# Substitutions in a nanobody against a DUF3253 domain-containing protein

The target was a DUF3253 domain-containing protein, or possibly one domain of it.

Target sequence: MDPVETAIFDLLAKLPAGKSVSPEEVARALDATGWRRELGKVRAVAIGLARSGRLVILRHGKPADPDDFKGVWRMRLPQPDGAA

Starting nanobody: AVQLQASGGGFVQPGGSLRLSCAASGFTSSLFIMGWFRQAPGKEREFVSAIMLINGWAYYADSVKGRFTISRDNSKNTVYLQMNSLRAEDTATYYCAASYSARGLRASDFDYWGQGTQVTVSS

The predicted pose of the binder on its target:
Amino acid sequence: MDPVETAIFDLLAKLPAGKSVSPEEVARALDATGWRRELGKVRAVAIGLARSGRLVILRHGKPADPDDFKGVWRMRLPQPDGAA
Amino acid sequence: AVQLQASGGGFVQPGGSLRLSCAASGFTSSLFIMGWFRQAPGKEREFVSAIMLINGWAYYADSVKGRFTISRDNSKNTVYLQMNSLRAEDTATYYCAASYSARGLRASDFDYWGQGTQVTVSS
Repeated sequence: MDPVETAIFDLLAKLPAGKSVSPEEVARALDATGWRRELGKVRAVAIGLARSGRLVILRHGKPADPDDFKGVWRMRLPQPDGAA
Repeated sequence: AVQLQASGGGFVQPGGSLRLSCAASGFTSSLFIMGWFRQAPGKEREFVSAIMLINGWAYYADSVKGRFTISRDNSKNTVYLQMNSLRAEDTATYYCAASYSARGLRASDFDYWGQGTQVTVSS
């Protein structure tokens, strides 16, 4: 299992439903002093998880396209919807 | 291939309890959601309950809230449905379902299905 993926889900599992984490929070969980070097990996892993429907990438509080987003972003667990 | 083995069905009187189990195997990555649907003869398959395996958040159909409790044991790759205060209208075949993603709670949102276990509630 990818350590980055583990860090993402460990952090999100501790949060109330619908709450998000930042890439920095994940990166700091991986390496508290060298976290800036982890940011690229965090982004790459998050994109893969979002493409598979296991994560939601957020921009300005709204779901973003994992294949086309820029700037400040966050991530959260998907929230299954029973409505069509 | 993902295999889901449901068990724990049976015959019970109204007001009684049953506990269903669903064990998952054959998955190649972590399953994300598991749940239960049921189907009575002549009716469409309906959602009963689901649980997200990552965080343990549970979802229930209105008709079973307060009576049924879903839980998980990730070390055994198993989910449970504790069914209390059973009624005649709970009589159905109960199907375990699973998916690698958690897009929705409709039957079409689940990729893998067990064979089902019969629950019969009658005097």

The target's site combined helical residues (Phe9, Ala13, Arg51, Ser52) with loop residues (Ala17, Gly53, Arg54, and Leu77 through Ala84). The nanobody met it with all three binding loops, CDR1, CDR2 and CDR3. Numbering is sequential along each chain and follows no antibody scheme.

All structures and outcomes here came from a prediction model, and real binding may differ. Each round made one substitution in the incumbent, the best design up to that point.

## Round 1: isoleucine 54 to tryptophan

Changing isoleucine 54 to tryptophan weakened the modelled interaction. This CDR2 isoleucine had rested against the target's Phe9 and Leu77, whereas the variant could not be placed reliably. Tryptophan is also hydrophobic, so its bulk was the likelier problem.

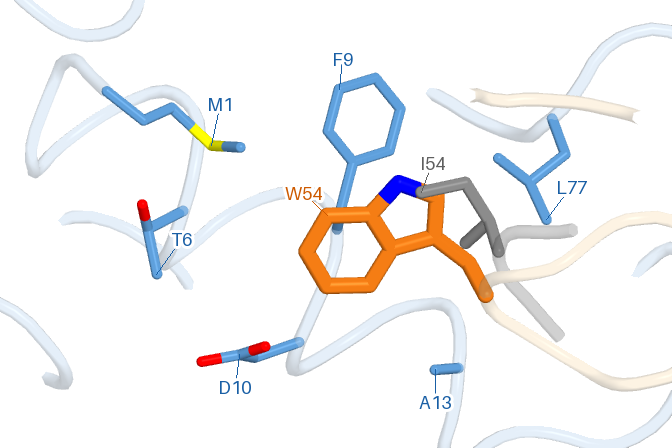
Isoleucine 54 (gray) to tryptophan (orange), with target residues including Phe9 and Leu77 in blue. These views use one predicted model apiece and draw its polar contacts as dashes; the text goes by what most predictions agree on, which may be fewer bonds.

## Round 2: phenylalanine 32 to proline

With phenylalanine 32 changed to proline, the modelled interaction got weaker. The CDR1 ring had contacted the target's Phe9, Arg54 and Pro78, and no dependable arrangement emerged without it. Proline probably could not span those residues and may have distorted the loop.

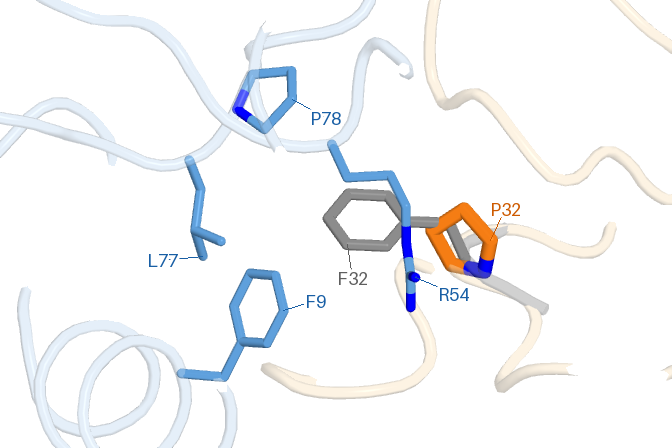
Phenylalanine 32 to proline, laid onto the earlier pose beside target Phe9, Arg54 and Pro78.

## Round 3: arginine 106 to phenylalanine

Switching arginine 106 to phenylalanine left the modelled interaction about the same. In CDR3, arginine had grazed the target's Ala84, while phenylalanine lay against its Gly82. That contact near the chain's end apparently added little, and the starting design remained the incumbent.

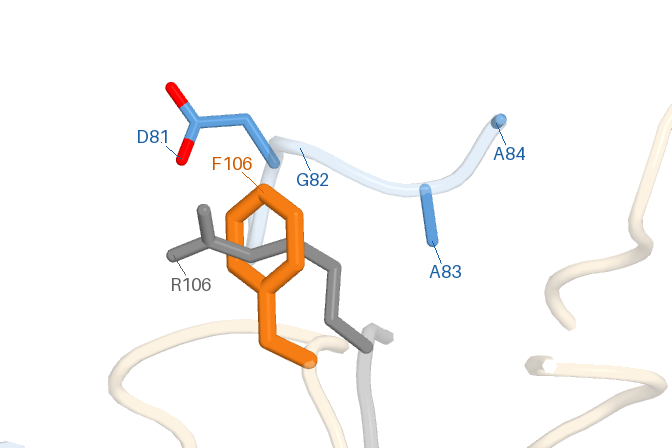
Arginine 106 to phenylalanine, with target Asp81 through Ala84.

## Round 4: tyrosine 100 to glutamine

The modelled interaction grew stronger on changing tyrosine 100 to glutamine. Tyrosine had only brushed the target's Arg54, whereas glutamine hydrogen-bonded to it through its own backbone. Nanobody Ala102 and Leu105 also gained contacts with target Pro78 and Asp81, respectively, suggesting that CDR3 had settled more closely. Gln100 was carried forward.

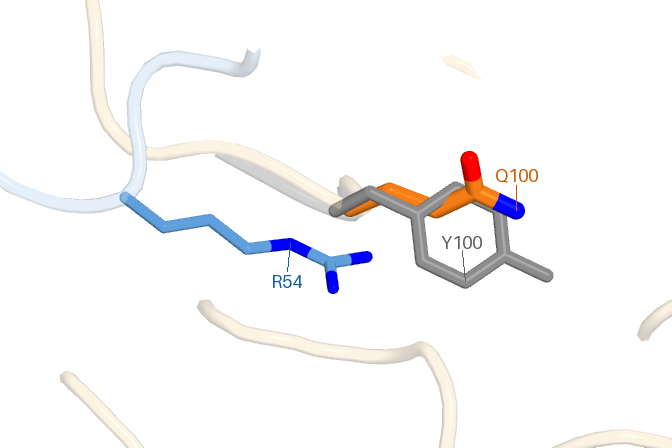
Tyrosine 100 to glutamine, beside target Arg54.

## Round 5: methionine 52 to isoleucine

Changing methionine 52 to isoleucine made the modelled interaction much weaker. The CDR2 methionine had reached the target's Leu77, but the variant had no convincing placement. Although both side chains are hydrophobic, isoleucine is shorter and branches near the backbone, which may have spoiled the fit.

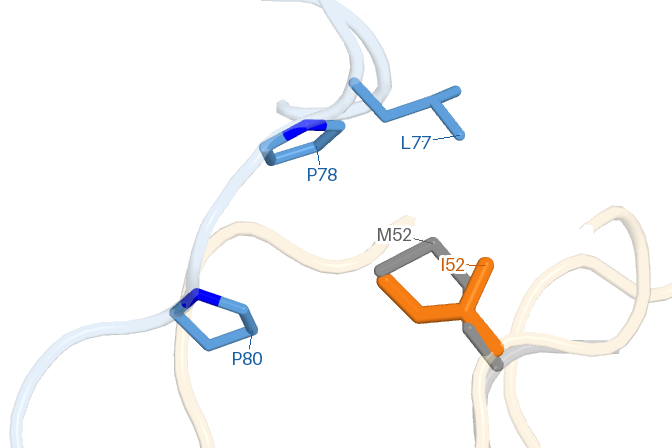
Methionine 52 to isoleucine, with target Leu77, Pro78 and Pro80.

## Round 6: serine 30 to glycine

Trimming serine 30 to glycine made no appreciable difference to the modelled interaction. This CDR1 serine had formed a backbone hydrogen bond to target Arg54 at the start, but in the incumbent it only skimmed that residue, as did glycine. There seemed little to lose, and serine stayed.

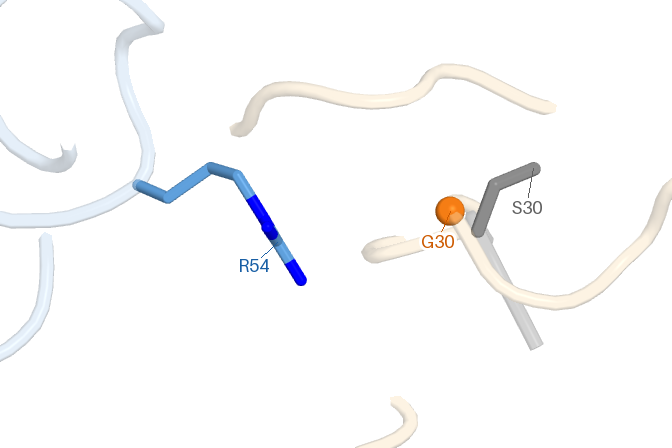
Serine 30 to glycine, near target Arg54.

## Round 7: glycine 104 to tyrosine

A weaker modelled interaction followed the substitution of glycine 104 to tyrosine. Glycine had made only glancing contact with the target's Pro80 and Asp81, yet the variant's position became uncertain. CDR3 may have needed glycine's small size or backbone freedom here.

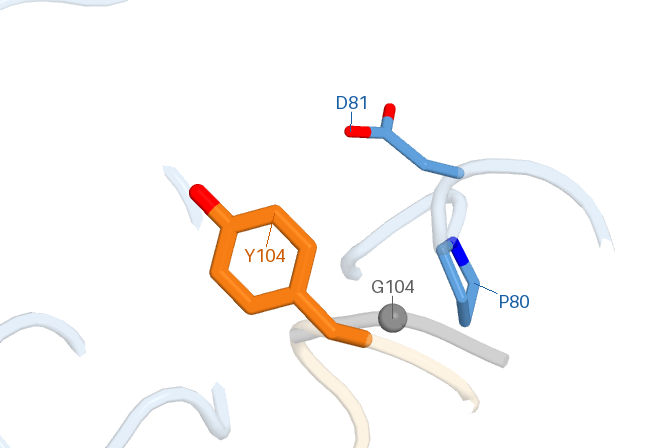
Glycine 104 to tyrosine, with target Pro80 and Asp81.

## Round 8: phenylalanine 32 to glutamate

Converting phenylalanine 32 to glutamate greatly weakened the modelled interaction. The ring's contacts with target Phe9, Arg54 and Pro78 gave way to an unreliable complex. Glutamate can pair with arginine, but that possibility apparently did not offset putting a charge among nonpolar neighbours.

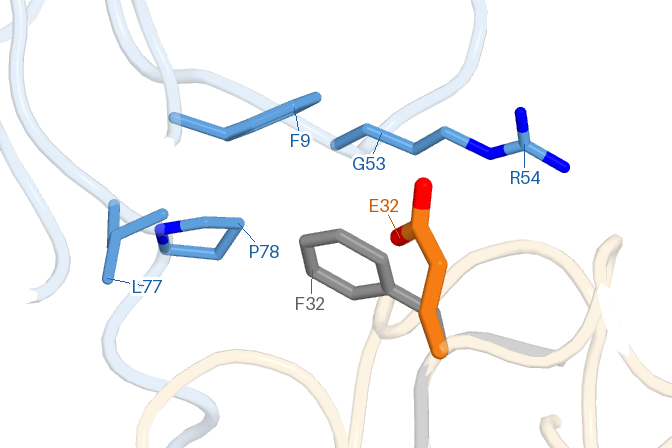
Phenylalanine 32 to glutamate, overlaid on the earlier pose with target Phe9, Arg54 and Pro78.

## Round 9: serine 101 to asparagine

Changing serine 101 to asparagine strengthened the modelled interaction. Both residues sat against the target's Gly53, while nanobody Leu105 traded packing against target Asp81 and Gly82 for Ala83. These shifts did not clearly explain the gain. Asn101 joined Gln100 in the incumbent.

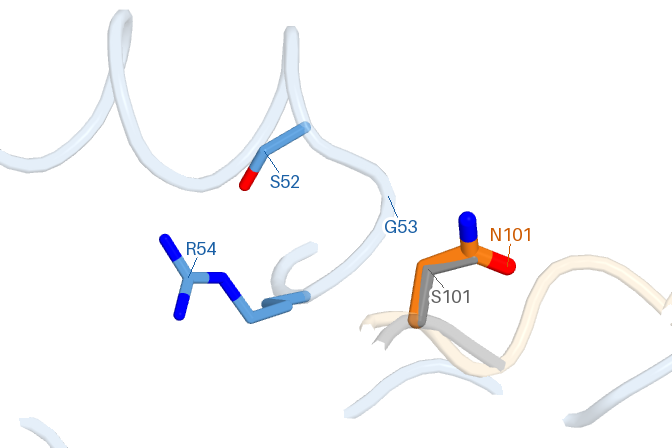
Serine 101 to asparagine, with target Ser52, Gly53 and Arg54.

## Round 10: leucine 105 to glutamate

The modelled interaction became far weaker when leucine 105 was changed to glutamate. Leucine had contacted the target's Pro80 and Ala83 and shared a backbone hydrogen bond with its Asp81. The variant lacked a trustworthy placement, plausibly because it lost nonpolar packing and brought a like charge near that aspartate.

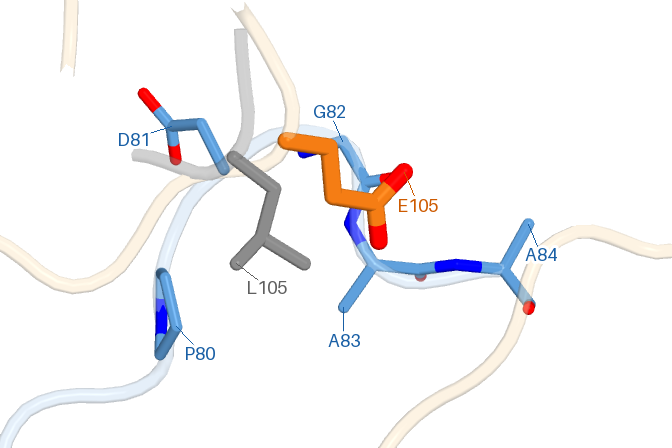
Leucine 105 to glutamate, laid onto the earlier pose beside target Pro80 through Ala84.

## Round 11: arginine 103 to glutamine

Taking arginine 103 to glutamine left the modelled interaction weaker. In the incumbent, arginine lay against target Gly53 and hydrogen-bonded to the backbone of target Arg51. Glutamine kept the packing but lost the bond, probably for lack of reach.

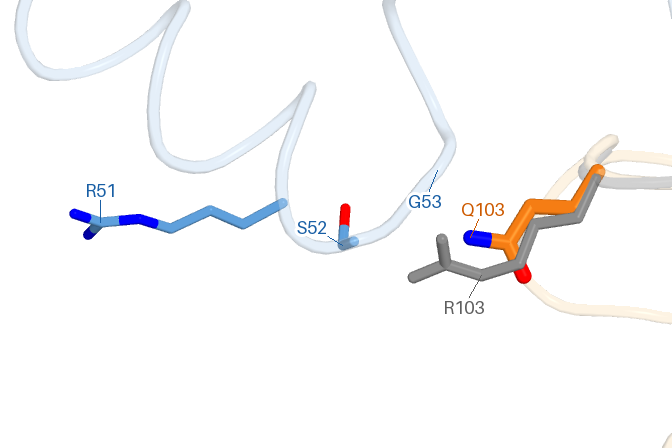
Arginine 103 to glutamine, with target Arg51, Ser52 and Gly53.

## Round 12: alanine 102 to phenylalanine

Enlarging alanine 102 to phenylalanine sharply weakened the modelled interaction. Alanine had nestled against the target's Pro78 and Pro80, with a backbone-to-backbone hydrogen bond to its Gly53. The variant could not be positioned with confidence, suggesting room for a methyl group but not a ring.

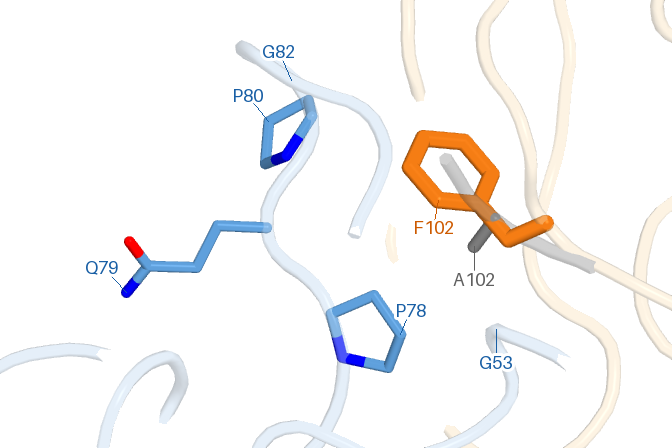
Alanine 102 to phenylalanine, near target Gly53, Pro78 and Pro80.

## Round 13: phenylalanine 32 to arginine

With phenylalanine 32 changed to arginine, the modelled interaction was much weaker. No credible arrangement replaced the contacts with target Phe9, Arg54 and Pro78. Repulsion from that arginine may have contributed, but proline and glutamate had also fared poorly, making loss of the aromatic ring the simplest shared explanation.

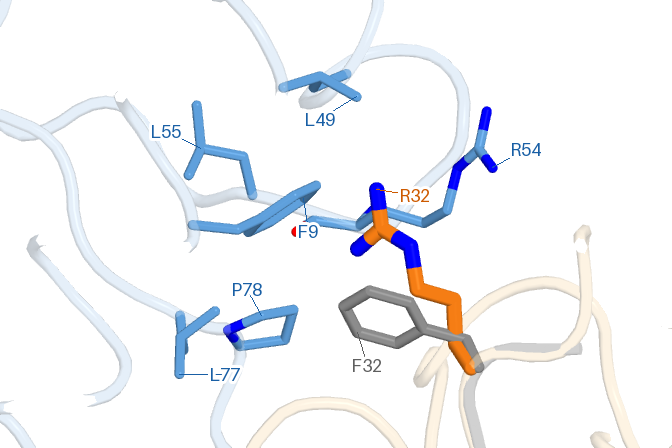
Phenylalanine 32 to arginine, superimposed on the earlier pose with target Phe9, Arg54 and Pro78.

## Round 14: alanine 102 to tyrosine

Changing alanine 102 to tyrosine gave a far weaker modelled interaction. Alanine's fit among target Gly53, Pro78 and Pro80 was replaced by an uncertain placement. As with phenylalanine, crowding was the likely cause, and a hydroxyl group offered no rescue.

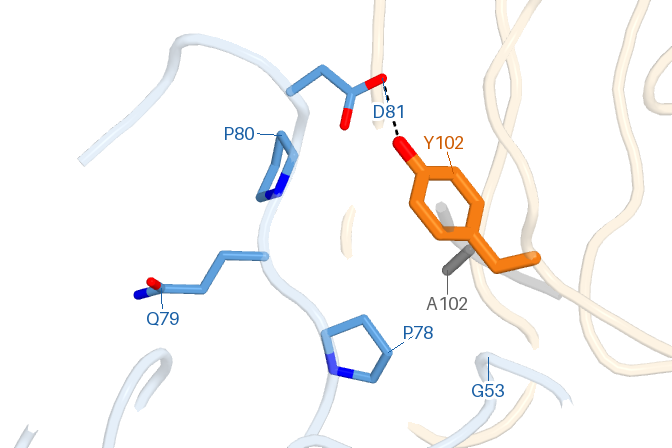
Alanine 102 to tyrosine, with target Gly53 and Pro78 through Asp81.

## Round 15: asparagine 101 to threonine

The substitution of asparagine 101 to threonine weakened the modelled interaction greatly. Asparagine had rested on target Gly53, whereas threonine scarcely reached it or neighbouring Ser52. Nanobody Met52 also lost contact with target Leu77, although nanobody Trp57 gained one with target Gln79. Unlike serine and asparagine, threonine branches next to the backbone, which may have shifted the binder.

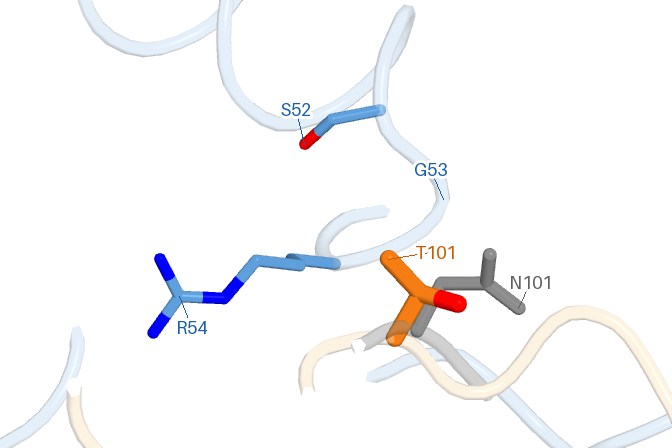
Asparagine 101 to threonine, beside target Ser52, Gly53 and Arg54.

## Round 16: isoleucine 54 to glutamate

A much weaker modelled interaction resulted from changing isoleucine 54 to glutamate. Isoleucine had covered the target's Phe9 and Leu77, and the variant found no reliable position. A carboxylate probably suited this greasy patch poorly, especially with target Asp10 nearby.

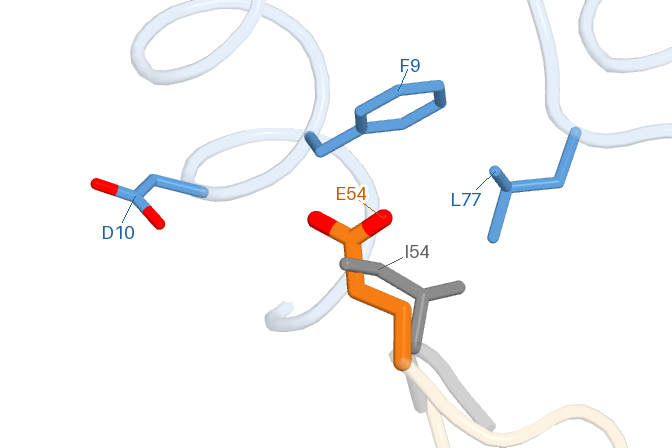
Isoleucine 54 to glutamate, overlaid on the earlier pose with target Phe9, Asp10 and Leu77.

## Round 17: tryptophan 57 to serine

Changing tryptophan 57 to serine made the modelled interaction stronger. The CDR2 tryptophan had leaned on target Ala17, which serine hardly reached, while nanobody Met52 gained a contact with target Pro78. Removing a bulky ring at the edge may have let the centre fit better. Ser57 was kept.

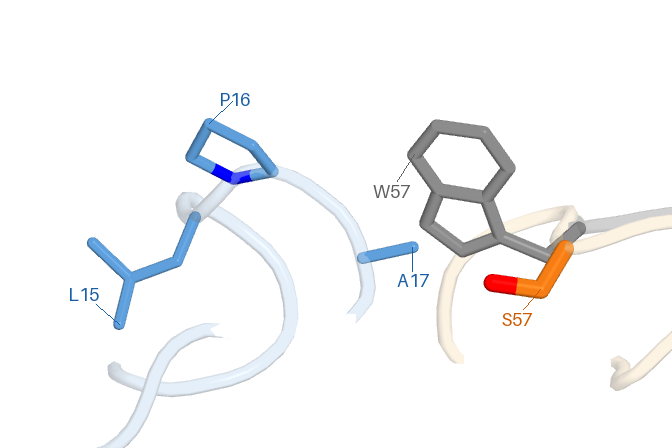
Tryptophan 57 to serine, with target Leu15, Pro16 and Ala17.

## The resulting design

The best design combined tyrosine 100 to glutamine, serine 101 to asparagine and tryptophan 57 to serine. Its modelled interaction was far stronger than that of the starting nanobody, and its interface was predicted with moderate confidence.

Final nanobody: AVQLQASGGGFVQPGGSLRLSCAASGFTSSLFIMGWFRQAPGKEREFVSAIMLINGSAYYADSVKGRFTISRDNSKNTVYLQMNSLRAEDTATYYCAASQNARGLRASDFDYWGQGTQVTVSS

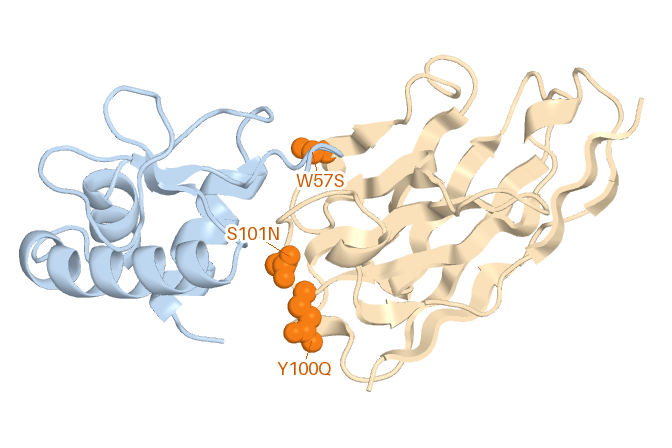
The whole final complex, with the target pale blue, the nanobody pale orange and side chains differing from the start as orange spheres.

## What this target wants from a binder

The predictions favored nonpolar cover for the target's Phe9, Leu77 and Pro78, supplied by an aromatic ring at nanobody position 32, a flexible methionine at 52 and a compact isoleucine at 54. Nanobody Asn55 and Tyr59 also made contacts but were never varied.

In CDR3, they favored a small Ala102 and a hydrophobic Leu105, both touching target Pro80 and making backbone hydrogen bonds to target Gly53 and Asp81, respectively. Around these, the preferred nanobody residues were Gln100, Asn101, Gly104 and an Arg103 long enough to reach the backbone of target Arg51. At the nanobody's margins, serine was preferred to tryptophan at 57, while the substitutions tried at 30 and 106 mattered little.

The predictions argued against charge at nanobody positions 32 and 54, glutamate at 105, proline at 32, large rings at 54, 102 and 104, and branching near the backbone at 52 and 101.